# An antibody Fv against single-stranded DNA-binding protein

The starting design is an antibody Fv whose heavy chain (HC) sits over a helix of single-stranded DNA-binding protein, while its light chain (LC) reaches both that helix and a nearby strand.

Target: MNLTVLTGRITKDLELKQAGKTQVTNFSLAVDNPFKKDDVSFFDIVAFGKTAELLNSYCGKGSKIGIEGNLKQDRFEDKEGNKRSVVRVIANRVEFLDTKEQSQQNGQTKQQASENPFNNANGGPIDIQDDDLPF

Starting design: VH: QVQLVQSGAEVKKPGASVKVSCKASGYTYTYYEMHWVRQAPGQGLEWMGYIVMHKDSTSYHQNFKDRVTMTRDTSISTAYMELSRLRSDDTAVYYCARFFLDGGKPISFAIWGQGTTVTVSS VL: DIVMSQSPSSLSASVGDRVTITCKSSQSVYNSDFRENELAWYQQKPGKSPKLLIYWASSRASGVPDRFSGSGSGTDFTLTISSLQPEDFATYYCQQKSEGVTFGQGTKLEIK

Backbone model:
């Protein structure tokens, strides 16, 4: 069994890249520790195909998303010939949690950027307003 | 309240181009796809493609890919669809529309523009 | 493209009648990313934009009367209007978004 479920915030804008015949996107997800204040983990996420396209359409920096996926270990050699490995989450399913429809259902939730060292833009927060509701 | 307001009716000659605008009012959020759908007189709905509003990514239906260009200007919350080398069978009402999210998932076209009539005649 | 076939192409009915419209897709419209059948129903009146009635095959959109219901899964879907009202005479379209977007050819519902 290899299953990972995460909820977190995207740390920078996504890029959709071509890898052979498939689309791919890589990003870092900031996940709060629910039991320890100010303890944030950053996980490397990769998505392929339609999942990558949806991520690039419906979210960007600061967006809150849910991911269901599996861990994958990638092994490689660095420039000096040393064996290295990295663990990534392959996102198989995605939920977009930081939309107007979601915010409207639960009342307004103020979204703030974490004190994330990977957050290198000084732009303001994403304006998530009451603009996507039907009727 | 979210509205999609489209540009006015156009009359064009064959061989010309038309550019239809679709302004999103009531919000500045840009993480969504703006879709374009047309309907010829007495006919059904025909999907043309979409543009991702926060970037220049597009996806066009094969029937239109050689003649359609979709763009956007986020500073005025507006999407554009341009169709070139017009023919009489391009006479139609052109709609912009977008998916609505429910439970974090895109559902279907809950928000439509009012439509723009494009007439192509000599 | 996934072909969406509606039946019938048109029908005549009276106020108070029960009406059933069917939609068949050339392949499954189930989307595993969202665990939903990506099938919607729209109502369109002359000169107006389409109005979303049903999404995910059976979920009624906000503000849609409960006389409208959807059912089905996979490739076979049904829209039912349990008791027709004068405002229900319109054209109805099914639509899939599992692979690209395609619409059925429409079903025109006329007053008898």
């Amino acid at each position: 069994m290899n299953l990972t479920v995460l909820t977190g915030r995207i740390t920078k804008d996504l890029e959709l890249k071509q890898a052979g015949k498939t689309q791919v996107t890589n990003f870092s997800l900031a996940v709060d520790n629910p039991f320890k204040k100010d303890d944030v983990s950053f996980f490397d996420i990769v998505a392929f195909g339609k999942t990558a396209e949806l991520l690039n359409s419906y979210c960007g920096k600061g967006s809150k998303i849910g991911i269901e996926g599996n861990l994958k270990q990638d092994r490689f050699e660095d420039k000096e010939g040393n064996k290295r490995s990295v663990v990534r989450v392959i996102a198989n399913r995605v939920e977009f949690l930081d939309t107007k429809e979601q915010s409207q259902q639960n009342g307004q939730t103020k979204q703030q950027a974490s004190e994330n060292p990977f957050n290198n833009a000084n732009g303001g927060p994403i304006d998530i307003q009451d603009d996507d509701l039907p009727f | 309240q979210v509205q999609l307001v489209q540009s006015g009716a156009e009359v064009k000659k064959p061989g010309a181009s038309v550019k239809v605008s679709c302004k999103a009012s009531g919000y500045t959020y840009t993480y969504y796809e703006m879709h374009w759908v047309r309907q010829a007189p007495g006919q059904g709905l025909e999907w043309m493609g979409y543009i991702v509003m926060h970037k220049d990514s597009t996806s066009y239906h094969q029937n239109f890919k050689d003649r359609v260009t979709m763009t956007r200007d986020t500073s005025i919350s507006t999407a554009y669809m341009e169709l070139s080398r017009l023919r009489s069978d391009d006479t139609a009402v052109y709609y912009c529309a977008r998916f609505f999210l429910d439970g974090g998932k895109p559902i279907s076209f809950a928000i439509w523009g009012q439509g723009t009539t494009v007439t192509v005649s000599s | 493209d996934i072909v969406m076939s509606q039946s019938p192409s048109s029908l005549s009915a009276s106020v108070g009648d029960r009406v059933t419209i069917t939609c068949k897709s050339s392949q499954s419209v189930y989307n595993s990313d969202f665990r939903e059948n990506e099938l919607a129903w729209y109502q369109q009146k002359p000169g107006k934009s389409p109005k979303l009635l049903i999404y995910w095959a059976s979920s009624r959109a906000s503000g849609v009367p409960d006389r409208f219901s959807g059912s089905g899964s996979g490739t076979d879907f049904t829209l039912t209007i349990s008791s027709l009202q004068p405002e229900d005479f319109a054209t109805y379209y099914c639509q899939q978004k599992s692979e690209g977007v395609t619409f059925g050819q429409g079903t025109k519902l006329e007053i008898k």

All structures and outcomes here are computed rather than measured, with each replacement's effect inferred from a predicted complex. Binder residues carry HC or LC, and target residues have no prefix. Numbering is sequential along each chain and follows no antibody scheme.

HC Tyr31, HC Tyr32 and HC Glu33 gather around Ser57 and Tyr58 at the end of the target helix. HC Lys55 hydrogen-bonds to Asn56 and the Leu14 backbone, and HC Gly104 pairs backbone to backbone with Phe96. LC Phe34 rests on Leu54.

## The strand around Arg93

The first trial makes HC Thr30Lys/Lys105Arg, and predicted affinity increases over the start. HC position 30 has no lasting target contact before or after. HC Arg105 approaches the like-charged Arg93, which hardly explains a gain, although the binder also shifts and HC Tyr31's neighbour in the paratope, HC His54, settles against Ser57. Neither replacement can be credited alone, and both enter the working design, the best so far and the basis for each new trial.

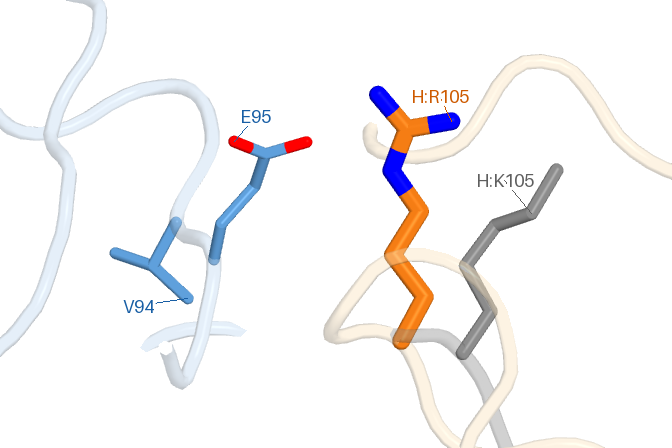
HC Lys105Arg beside target Val94 and Glu95, with the old side chain gray, the new one orange and the target blue. The close-ups each come from a single predicted structure, whose polar contacts are dashed; a bond that most other predictions lack is treated as absent in the text.

LC Phe34Tyr is expected to strengthen the complex. The phenylalanine lay on Leu54, whereas the tyrosine lies against Arg93 and hydrogen-bonds to the Val94 backbone. The added hydroxyl plausibly anchors this loop to the strand. As the binder moves, LC Asp33 meets Asn92, while HC Ser57 loses a bond to Asn56 and HC Pro106 leaves Leu54. The replacement is kept.

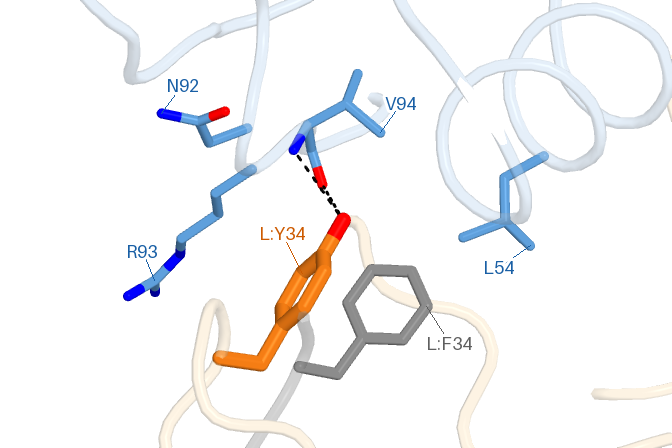
LC Phe34Tyr with target Leu54, Asn92, Arg93 and Val94.

## The helix end at Ser57 and Tyr58

With HC Pro106Ala, modelled affinity holds steady. Proline touches Tyr58 and Phe96, and the smaller alanine retains only Tyr58, suggesting that the ring's contact with Phe96 is dispensable. The working design keeps proline.

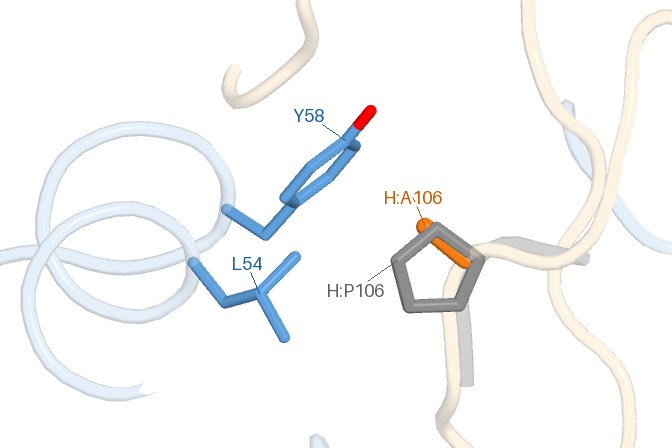
HC Pro106Ala near target Leu54 and Tyr58, with the old binder laid onto the new pose.

The model suggests that HC Tyr31Thr leaves affinity lower than before. Tyrosine covers Tyr58, Cys59 and Gly60. Threonine no longer reaches Gly60, though it bonds to the Tyr58 backbone, and HC His54 gains a bond to the Cys59 backbone. These hydrogen bonds apparently cannot make up for a broad aromatic surface, so tyrosine stays.

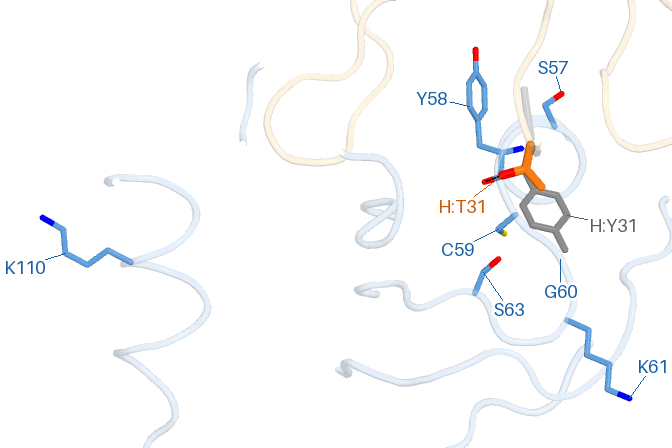
HC Tyr31Thr beside the target stretch from Ser57 to Lys61.

With HC Glu33His, predicted binding goes down sharply. Glutamate fits against Ser57 and Tyr58 and hydrogen-bonds to both, a natural role for a carboxylate facing hydroxyls. Histidine probably cannot reproduce that arrangement, but the variant has no reliably predicted placement, so its contacts are unknown. Glutamate is retained.

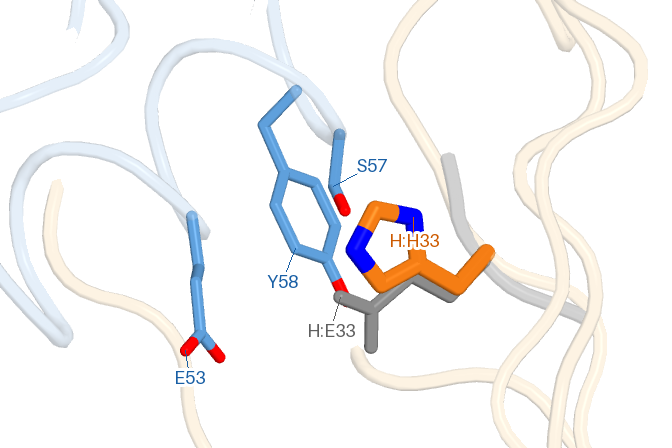
HC Glu33His laid onto the earlier design's pose, near target Glu53, Ser57 and Tyr58.

## The flanks of the helix

Following HC Gly103Asn, computed affinity is maintained. Both residues only graze Glu95, so the new amide seems to find no useful partner. HC Tyr32 loses its packing against Tyr58 without evident cost. Glycine remains.

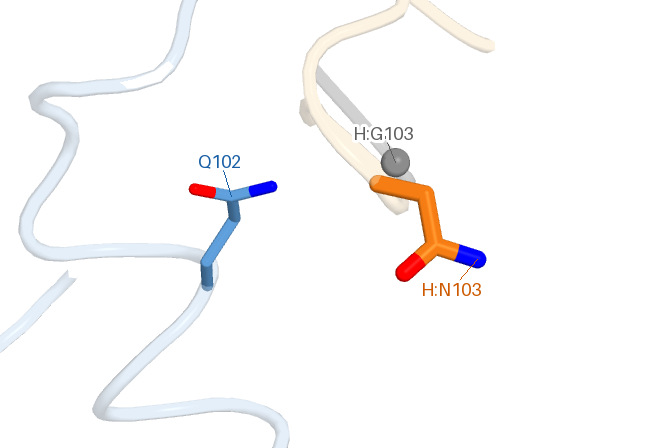
HC Gly103Asn with target Gln102, the old binder superposed on the new pose.

HC Lys55Tyr is expected to weaken the complex. Lysine's long, flexible side chain ends in an amine well suited to its bonds with Asn56 and the Leu14 backbone. Tyrosine merely brushes those residues, and the lost bonds are the likely cause. HC Tyr32 also leaves Tyr58, but that seemed harmless in the previous trial. Lysine stays.

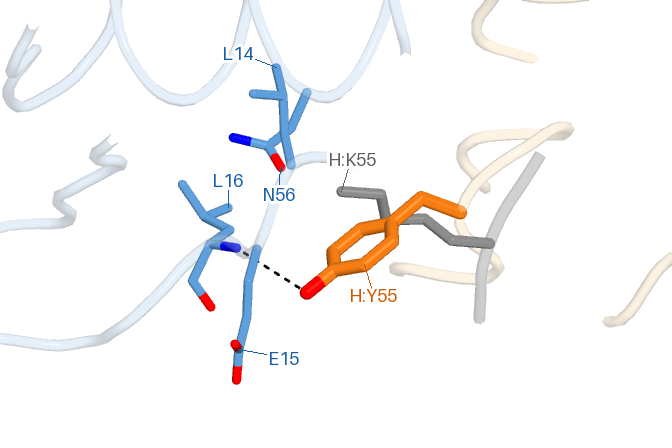
HC Lys55Tyr near target Leu14, Glu15, Leu16 and Asn56, with the old binder laid onto the new pose.

When the binder is modified by HC Gly104Arg, its predicted affinity holds steady. Arginine preserves the backbone hydrogen bond to Phe96 and adds packing and a salt bridge with Glu95. The cost of desolvating and ordering a long, charged side chain may cancel that benefit. The replacement is not carried forward.

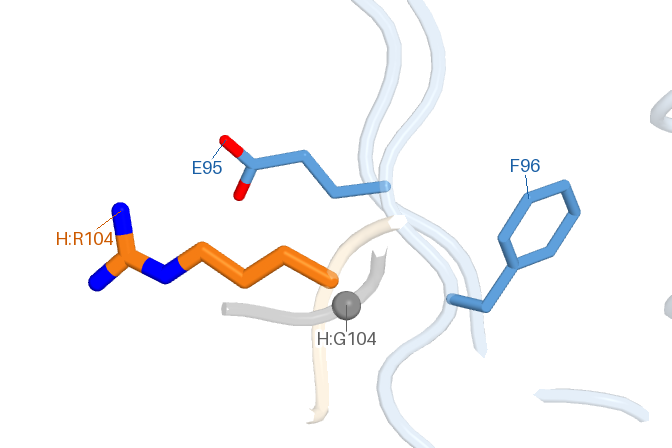
HC Gly104Arg with target Glu95 and Phe96, the old binder overlaid on the new pose.

The model suggests that HC Tyr29Phe leaves affinity far lower than before. In the working design, this tyrosine hydrogen-bonds to the Tyr58 backbone and lies against Asp98, Thr99 and Gln102. Phenylalanine lacks only the hydroxyl, which points to that group as an anchor, although the variant's placement is too uncertain to show which contacts survive. Tyrosine is retained.

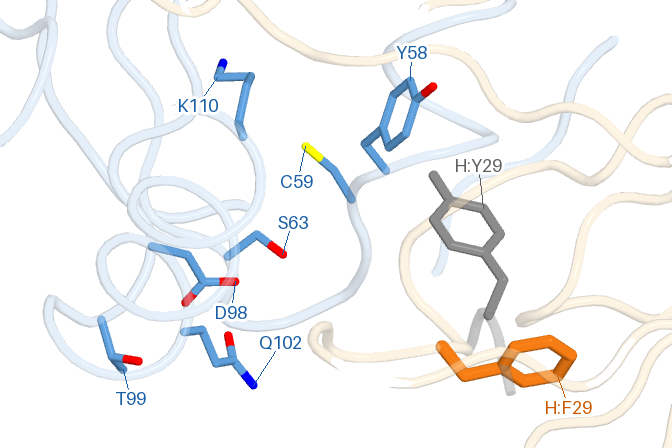
HC Tyr29Phe among target residues including Tyr58, Asp98, Thr99 and Gln102.

With HC Gly104Tyr, modelled binding goes down. The ring contacts Glu95 and Lys100, but the backbone bond to Phe96 disappears and HC Arg105 moves away from Arg93. Since arginine is tolerated here, size alone is an unlikely cause. Losing the backbone pairing, which glycine and arginine both make, fits better. Glycine stays.

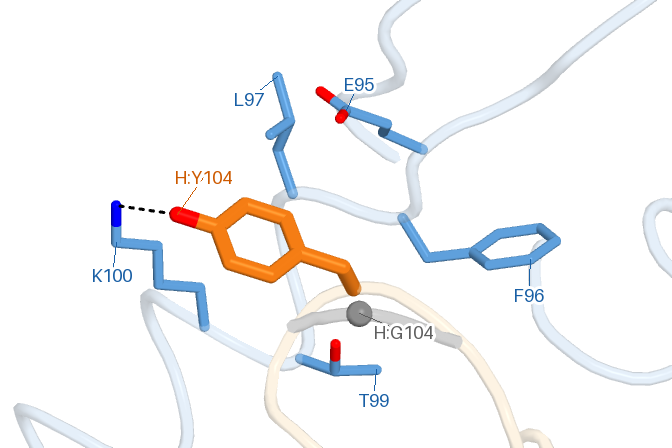
HC Gly104Tyr near target Glu95, Phe96 and Lys100, with the old binder laid onto the new pose.

## The rim of the interface

Following LC Asp33Glu, predicted affinity is maintained. Either acid rests against Asn92, so the extra methylene seems to add little. LC Arg35 moves away from the like-charged Arg93 without apparent benefit. The working design keeps aspartate.

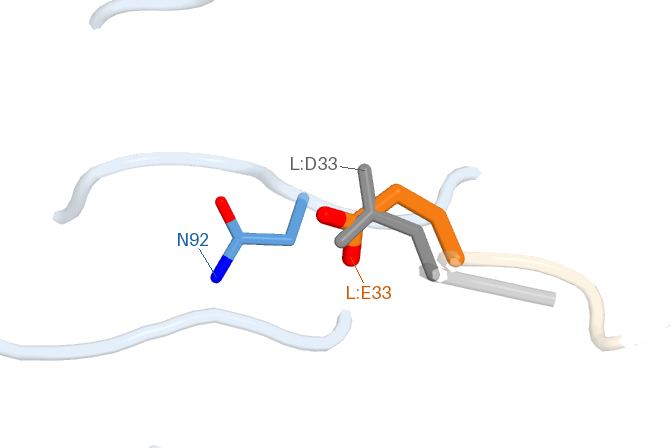
LC Asp33Glu beside target Asn92.

HC Ser57Tyr is expected to strengthen the complex. The binder's serine has no persistent contact in the working design, whereas tyrosine reaches Leu16 and hydrogen-bonds to Gln23. A ring tipped with a hydroxyl plausibly suits this mixed nonpolar and polar patch. In the shifted pose, HC Lys55 also packs against Asn56, while HC Tyr32 leaves Tyr58. The replacement joins the working design.

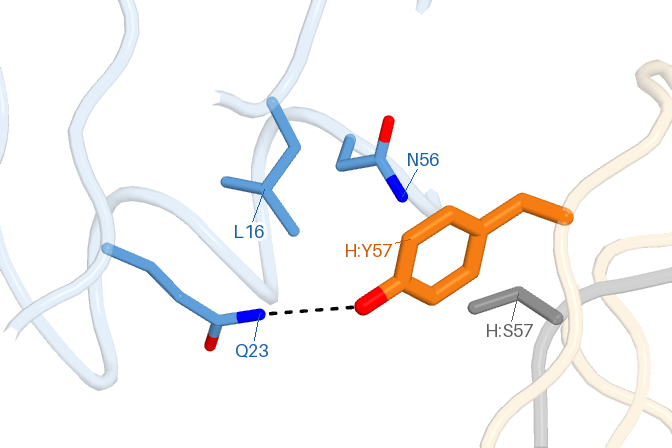
HC Ser57Tyr with target Leu16, Gln23 and Asn56.

When the binder takes LC Lys97Asp, its computed affinity holds steady. The backbone hydrogen bond to Lys50 persists, and a like-charge pairing with that residue becomes a salt bridge. However, HC Glu33 loses its bond to Tyr58, which may offset the better charge match. Lysine remains.

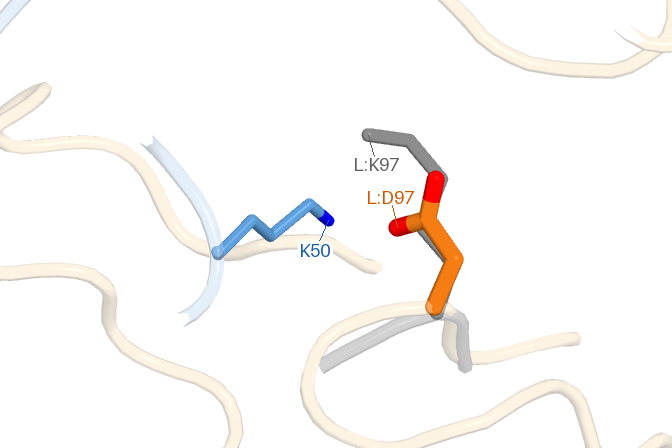
LC Lys97Asp beside target Lys50.

The model suggests that HC Phe99Lys/LC Asp33Asn leaves affinity where it was. HC position 99 only skims Tyr58 with either side chain. LC Asn33 stays against Asn92 and adds a hydrogen bond to its backbone, and HC Tyr50 gains one to Glu53. The contacts do not explain why this brings no gain, and the two replacements' effects cannot be separated. Neither is kept.

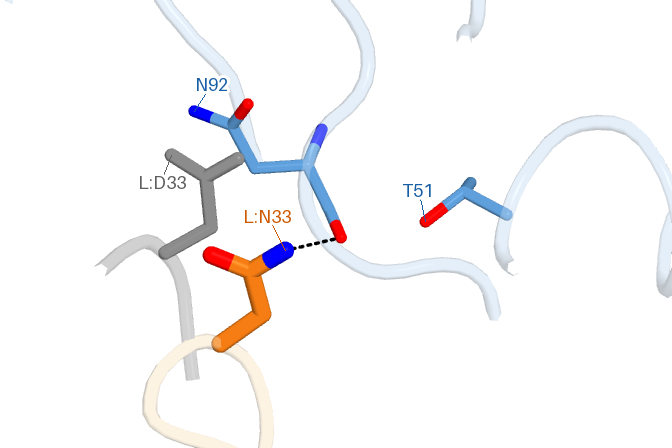
LC Asp33Asn with target Thr51 and Asn92.

## The interface as a whole

The best design combines HC Thr30Lys/Ser57Tyr/Lys105Arg with LC Phe34Tyr. It is predicted to bind far better than the start, through a confidently modelled interface.

Final design: VH: QVQLVQSGAEVKKPGASVKVSCKASGYTYKYYEMHWVRQAPGQGLEWMGYIVMHKDYTSYHQNFKDRVTMTRDTSISTAYMELSRLRSDDTAVYYCARFFLDGGRPISFAIWGQGTTVTVSS VL: DIVMSQSPSSLSASVGDRVTITCKSSQSVYNSDYRENELAWYQQKPGKSPKLLIYWASSRASGVPDRFSGSGSGTDFTLTISSLQPEDFATYYCQQKSEGVTFGQGTKLEIK

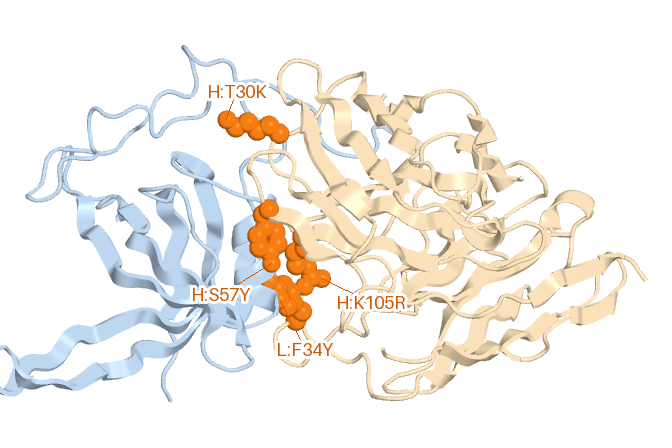
The final complex, with the target pale blue, the binder pale orange and the side chains that differ from the start as orange spheres.

The predictions favor a binder that grips the end of the target helix. This calls for tyrosine at HC 29, hydroxyl included, to meet the Tyr58 backbone, a broad aromatic at HC 31 across Tyr58 to Gly60, and a carboxylate at HC 33 facing Ser57 and Tyr58. Around that core, they favor a flexible hydrogen-bond donor such as lysine at HC 55, a residue at HC 104 that preserves backbone pairing with Phe96, and tyrosines that both pack and hydrogen-bond at HC 57 and LC 34. HC Lys30 and HC Arg105 are supported only as a pair.

New salt bridges to Glu95 or Lys50 bring no predicted gain. The replacements to avoid, by these predictions, are above all phenylalanine at HC 29 and histidine at HC 33, followed by threonine at HC 31 and tyrosine at HC 55 or HC 104.